The DinB family protein poses a problem of mixed chemistry. The site is a largely helical surface on which aromatic and aliphatic side chains lie among histidines, threonines and basic residues, so a binder has to cover the greasy parts without stranding the polar ones.

The target sequence was: MDVFKSQYDLIKRTRESLFRYCETMSPTDYVKEVEALGGVSIRSLHVHVADCYRVWLGNRGLGKSLSRLKPESVDNVQGMREVFKKTDALVYEFLNEFKNQWDPTVQASWQSDSVELTELWLFTHAITHEFHHRGQIVKIGRQLGYIPPKMNLAKS

The starting minibinder, 85 residues long, was: MSYFYFFIAKLIENIKDKSPKDIAIYKYLVFVFLQRAFEEVPDEKAYKKAKKQLMKAKTKQDVKDVVYLMDELLPLDDEEYEDDQ

A model of the two together, with the target as the first chain:
């Protein structure tokens, strides 16, 4: 099994916990803009995660012309699930297209602080971006009074 | 531990290694993350210390130990996670 596909499969599996967490919220709280944070909402961060995959893997990586995804185009968590279903297909297309170009020794220059925008960089950038914003979503959810889930990967 | 650091460590722990090249892929993942963390917390001494330890890492546990060091030295402003069990 391709290690990058295995990484993404695990990312998807753990994303399900976040979807379920967001589904415990009132619809109003999911889209509520938090003034103290410059108008950011849980929905806007969720959309931002998906759009990062579209921009970097879809447009930059695969040469597509996808328009930017706007938060108001997604009404609720179910809509966000549908967005990520399409995003997953895009990610698997990217990984399949570039599966024979993954050579870690090509990345030896990263040890000199040089970072080239390779296909490996594009994928790694997108998944670390998602991890970062998941933390922000959970933090806002807690501030709105929703107890965050325990993230036990072994028991999903 | 920061939610972000916890998840990265769990990702490393839970994906089976199929070859020695898998360790190099996880080191690269942590390096990209280190650069992102440095953008948020621009502590050059902490960055150099974490990068030096990452370059020496040879096992999955070594790479996870770098993530734990980063949580200590480059704390991100996100949700704190604690493993209750």
């Amino acid at each position: 099994m391709d290690v990058f596909k295995s990484q993404y499969d695990l990312i998807k599996r753990t994303r399900e916990s976040l979807f379920r967490y967001c589904e415990t919220m009132s619809p109003t709280d999911y889209v509520k803009e938090v003034e103290a944070l410059g108008g950011v909402s849980i929905r806007s961060l969720h959309v931002h995660v998906a759009d990062c995959y579209r921009v970097w893997l879809g447009n930059r990586g695969l040469g597509k012309s996808l328009s930017r995804l706007k938060p108001e185009s997604v009404d609720n968590v179910q809509g966000m699930r549908e967005v990520f279903k399409k995003t997953d297909a895009l990610v698997y297309e990217f990984l399949n297209e570039f599966k024979n170009q993954w050579d870690p020794t090509v990345q030896a220059s990263w040890q000199s602080d040089s970072v080239e925008l390779t296909e490996l960089w594009l994928f790694t950038h997108a998944i670390t971006h998602e991890f970062h914003h998941r933390g922000q979503i959970v933090k806002i959810g807690r501030q709105l009074g929703y107890i965050p889930p325990k993230m036990n990967l072994a028991k999903s | 531990m920061s939610y972000f650091y916890f998840f990265i460590a769990k990702l490393i722990e839970n994906i089976k290694d199929k070859s020695p090249k898998d360790i190099a892929i996880y080191k690269y993942l942590v390096f990209v993350f280190l650069q992102r963390a440095f953008e948020e917390v621009p502590d050059e001494k902490a960055y150099k210390k974490a990068k030096k330890q990452l370059m020496k890492a040879k096992t999955k546990q070594d790479v996870k130990d770098v993530v734990y060091l980063m949580d200590e030295l480059l704390p991100l402003d996100d949700e704190e996670y604690e493993d209750d069990q």

All structures and shifts in binding described here were computed, and none was measured. Each step changed the best binder so far, called the baseline, and was compared with it.

For the Y28->N variant, the predicted strength of binding fell. From the binder's second helix, Y28 had lain against target Q107, W110, L120, W121 and T124, whereas asparagine reached only L120. A small amide was probably a poor substitute for a ring on this largely hydrophobic patch, and tyrosine stayed.

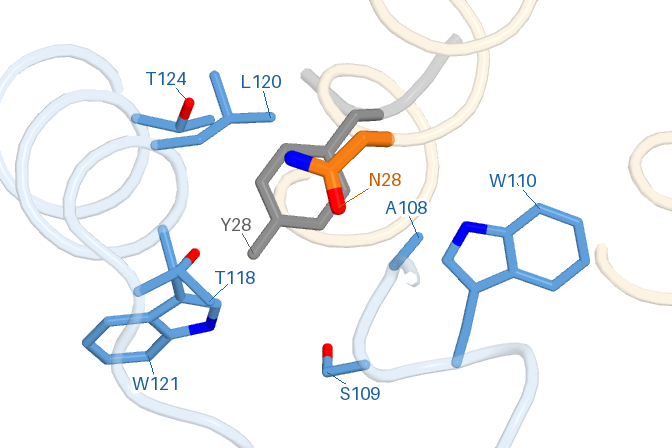
Y28->N near target W110, L120, W121 and T124, with the old side chain gray, the new one orange and target residues blue. Throughout, dashed lines are the polar contacts of just the one model drawn; the text goes by what most predictions agree on, which may be fewer bonds.

The calculations indicated that R36->L was neutral toward complex formation. The second-helix arginine had hydrogen-bonded to target H125 and T128, while leucine simply rested against T128 and H132. Nonpolar contact may have offset the lost bonds. The baseline kept arginine.

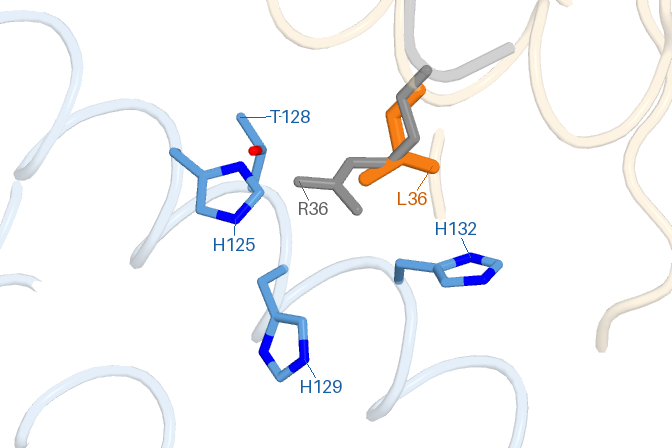
R36->L beside target H125, T128, H129 and H132.

Carrying F7->N/E79->Y, the modelled complex appeared far more stable, and this became the baseline. In the first helix, position 7 kept target F131 and exchanged T14 for M151. In the binder's tail loop, position 79 gave up a salt bridge to target R142, but the ring lay along V138, K139, R142 and P148, and its backbone hydrogen-bonded to that of G135. A ring can suit the aliphatic stems of basic residues, although this step could not divide the credit.

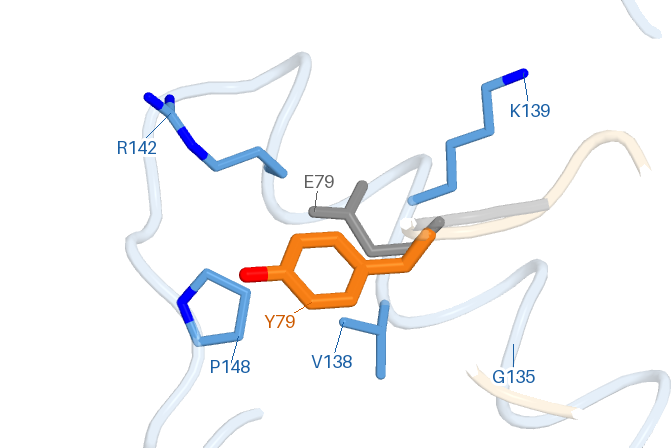
E79->Y among target G135, V138, K139, R142 and P148.

With F33->I, predicted binding grew stronger, and the change was carried forward. Both side chains touched target T128 from the second helix. The smaller one may have fitted more easily, but the contacts offered no clear explanation.

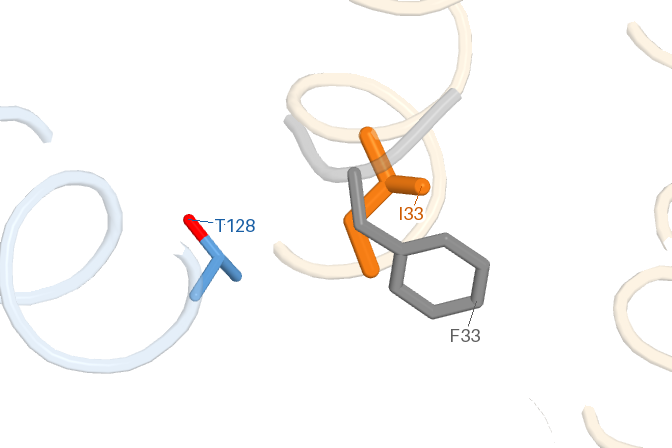
F33->I next to target T128.

M55->K was computed to make little difference to complex formation. In the third helix, lysine preserved methionine's contact with target W110 and added a hydrogen bond to the Q111 backbone, perhaps worth no more than the bonds to water it replaced. Methionine remained.

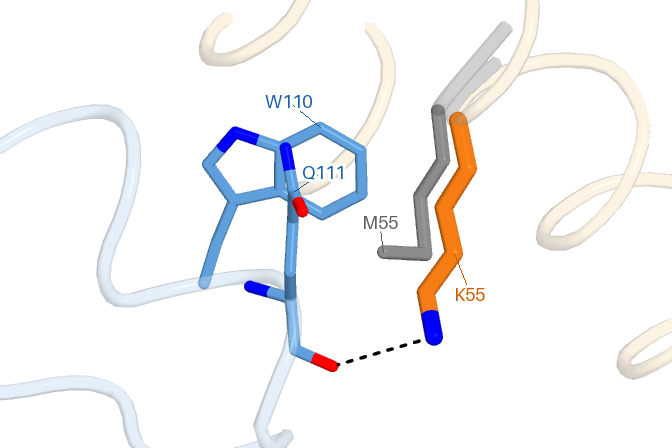
M55->K beside target W110 and Q111.

With Y28->L/Y79->D, the predicted complex was far less stable than the baseline. L28 touched target W110, L120 and T124 but lost V106 and W121, while D79 only grazed R142 and lost the backbone bond to G135. Either missing ring could have been costly, and both tyrosines were retained.

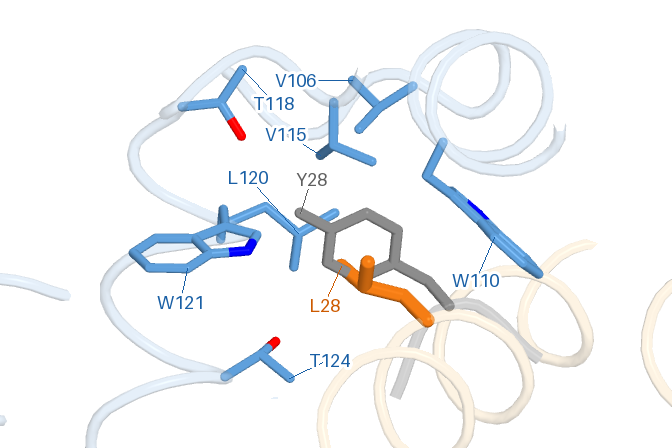
Y28->L among target V106, W110, L120, W121 and T124.

For N7->I/Q35->G, computed binding weakened sharply, and the pair was dropped. I7 still met target F131 and added M151. Glycine removed the hydrogen bond from binder Q35 to the backbone of target D113, and binder Y47 lost its hold on D113 too. Glycine may also have loosened the second helix, but its effect was not isolated.

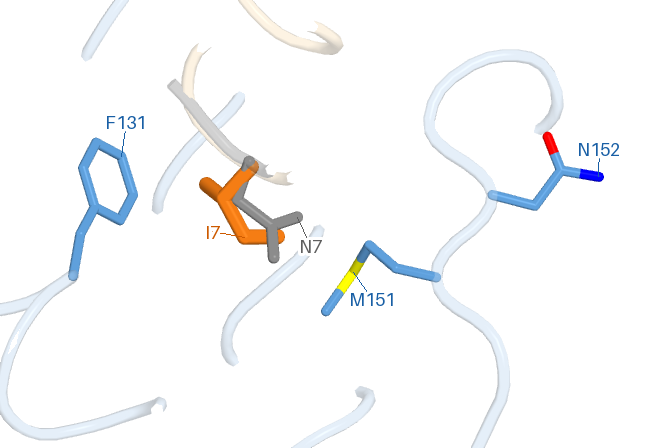
N7->I near target F131, M151 and N152.

The calculations found D77->G neutral, so aspartate stayed. Its salt bridge from the tail to target K139 gave way to a hydrogen bond from the glycine backbone to the same lysine, suggesting that the charge was dispensable.

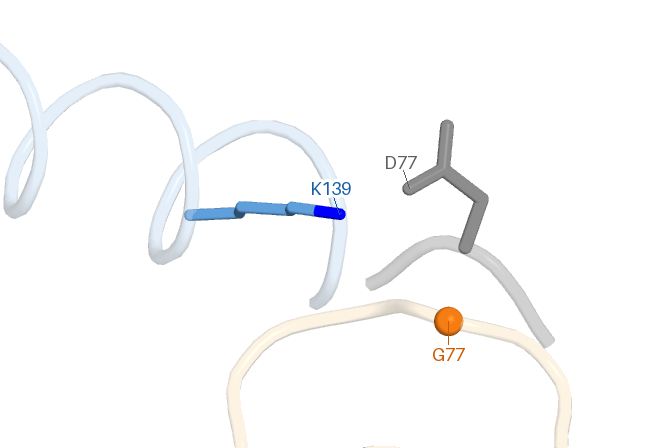
D77->G beside target K139.

Carrying L11->G/D83->E, the complex looked far less stable in the model, and neither change was kept. L11 had sat against target L10 and F131, whereas glycine scarcely reached Q7 and L10, and binder I15 lost both of those partners. Position 83 had no lasting contact in either form. I would suspect the lost leucine and a more flexible first helix, though the pairing left that unproven.

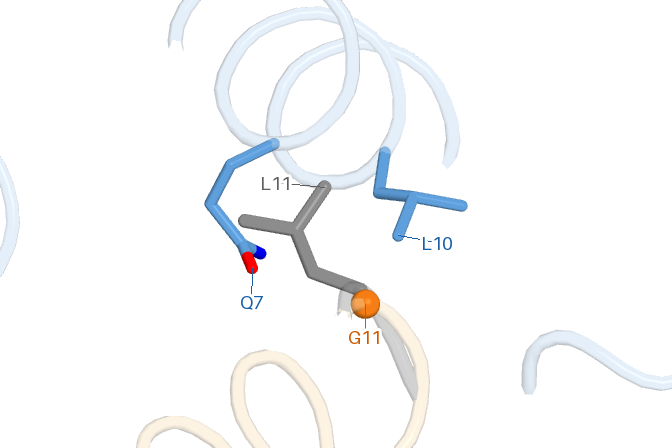
L11->G near target Q7 and L10, with the old binder laid onto the new pose.

For D22->A, the predicted strength of binding held, and the baseline stood. Contact between this second-helix position and target V3 became marginal, and binder R36 lost hydrogen bonds to target H125 and T128, apparently at little net cost.

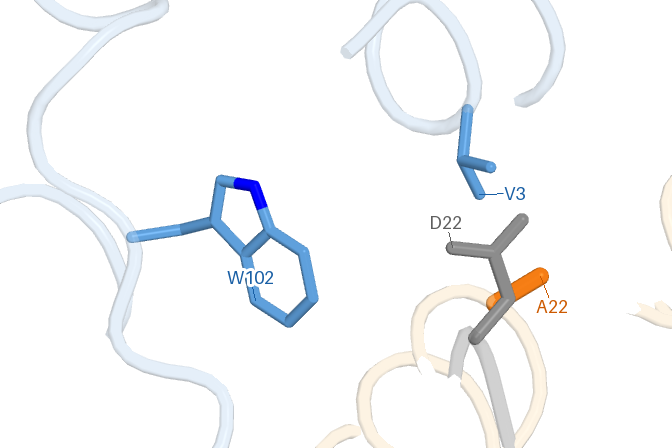
D22->A near target V3 and W102.

N14->L neither favored nor disfavored the computed complex. At the end of the first helix, leucine kept target L10 but lost L153. The added hydrophobicity found no new partner, and asparagine remained.

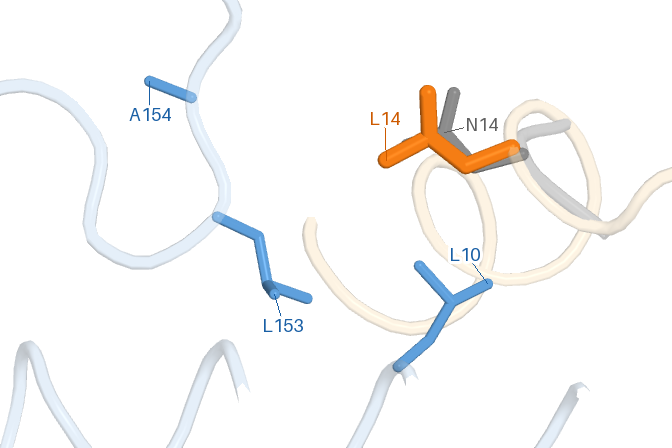
N14->L beside target L10, L153 and A154.

With N7->Q/Y28->L, the modelled complex appeared far less stable, and the pair was set aside. Q7 kept target F131 and added M151, while L28 held L120 and W121 but lost V106 and T124. This fitted a need for the ring at 28, although a cost from replacing N7 could not be excluded.

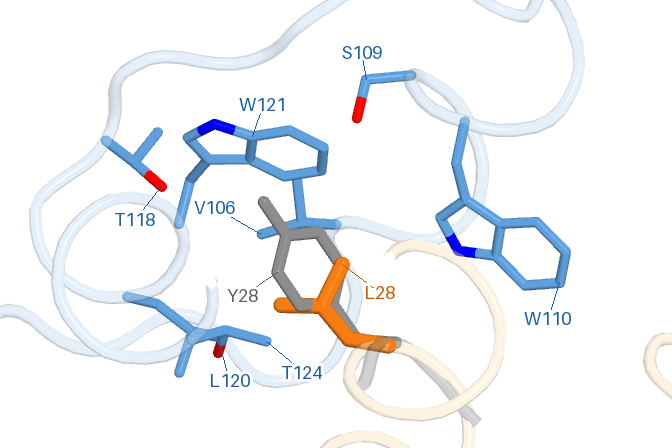
Y28->L near target V106, W110, L120, W121 and T124.

For Y79->V, predicted binding weakened. Valine still touched target V138 and K139, but lost R142, P148 and the backbone bond to G135. As a lone change, it showed that the tyrosine mattered, probably by spanning the patch and settling the tail against it. Y79 stayed.

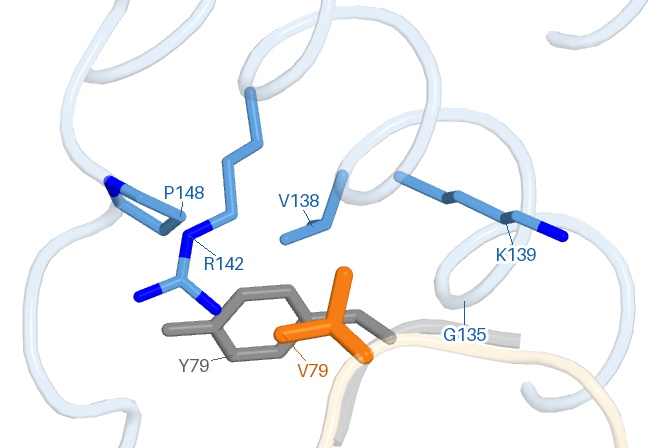
Y79->V among target G135, V138, K139, R142 and P148.

The calculations indicated that I33->A favored complex formation, and it entered the baseline. Alanine hardly touched target T128, yet binder F6 gained target M151, binder L29 gained target I127, and binder N7 hydrogen-bonded to target R134. Position 33 had now improved twice by shrinking, so less bulk plausibly let the surrounding helices seat better.

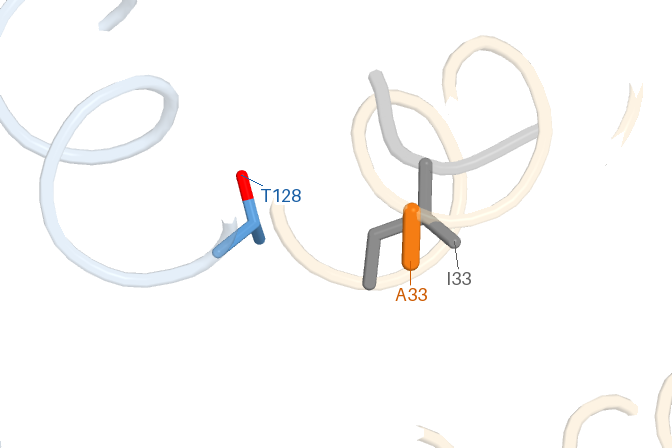
I33->A next to target T128.

Carrying R36->Q/D78->W, the complex was predicted to be less stable, and the baseline stood. Glutamine lost the hydrogen bonds to target H125 and touched only H132. In the tail, D78 had rested on target G135, but tryptophan found no steady partner, and neighboring Y79 lost its backbone bond to G135. Since leucine had been tolerated at 36, a disturbed tail was a plausible cause, though not an isolated one.

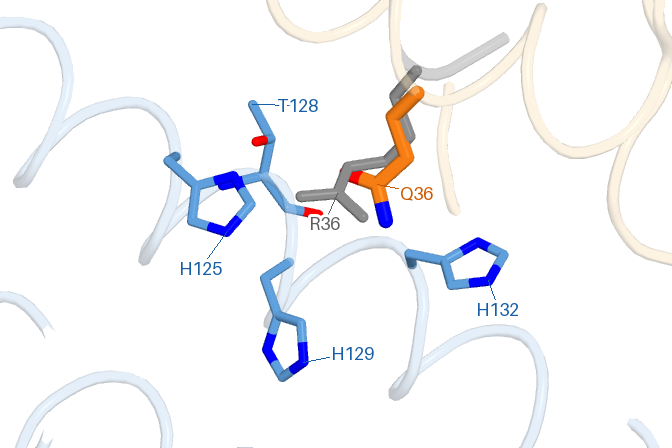
R36->Q beside target H125, T128, H129 and H132.

When N14->L was tried on the newer baseline, computed binding was again about the same. Leucine now touched both target L10 and L153, just as asparagine did, and it was not adopted.

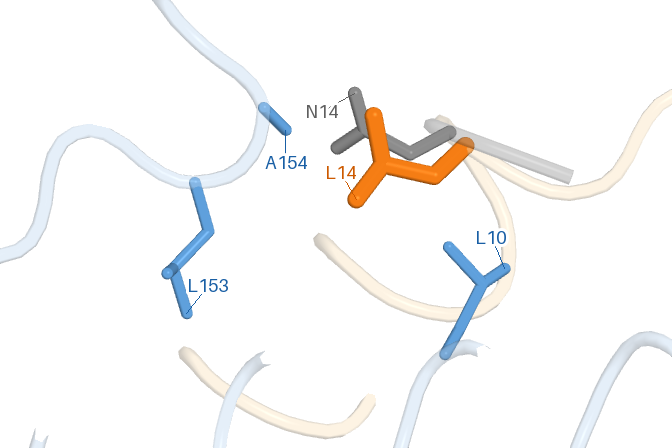
N14->L near target L10, L153 and A154.

F31->I came out neutral in the calculations, and phenylalanine remained. Both residues leaned on target W110 from the second helix, suggesting that this contact did not depend on an aromatic ring.

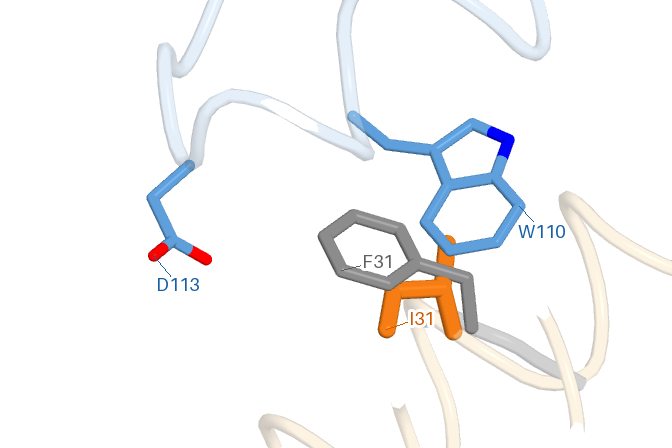
F31->I beside target W110 and D113.

With N14->Y/D77->W, the modelled complex appeared as stable as the baseline, and neither change was kept. W77 traded the salt bridge for contact with target A36, L37, Q136, K139 and I140. Meanwhile Y14 lost target L153, and other first-helix residues lost contacts with target F131, R134 and M151. The effects may have cancelled, or both may have been small.

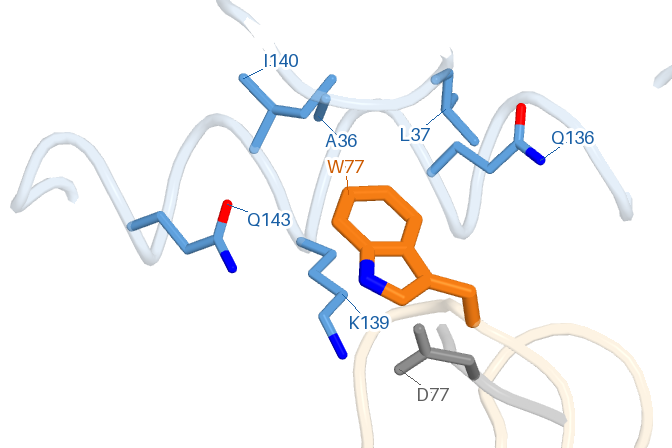
D77->W among target A36, L37, Q136, K139 and I140.

The best design overall carried F7->N/F33->A/E79->Y and was predicted to bind far better than the start, with a confidently modelled interface.

Its sequence was: MSYFYFNIAKLIENIKDKSPKDIAIYKYLVFVALQRAFEEVPDEKAYKKAKKQLMKAKTKQDVKDVVYLMDELLPLDDYEYEDDQ

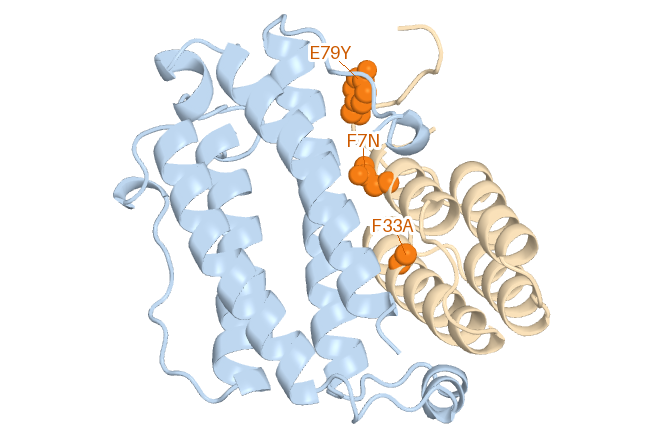
The whole final complex, with the target pale blue, the binder pale orange and side chains that differ from the start as orange spheres.

Taken together, the predictions favored two tyrosines on the binder: Y28 against target W110, L120, W121 and T124, and Y79 across target V138, K139, R142 and P148, with its backbone bonded to G135. They also favored a small residue at binder position 33, facing target T128. Paired changes gave less certain support for leucine at 11 and asparagine at 7, both against target F131, and for glutamine at 35 near target D113.

Binder positions 14, 22, 31, 36, 55 and 77 each tolerated a substitution without predicted gain, so an extra contact was not enough in itself. The predictions argued against smaller side chains in place of either tyrosine and against bulk at 33, and more tentatively against glycine in the contacting helices or tryptophan at 78.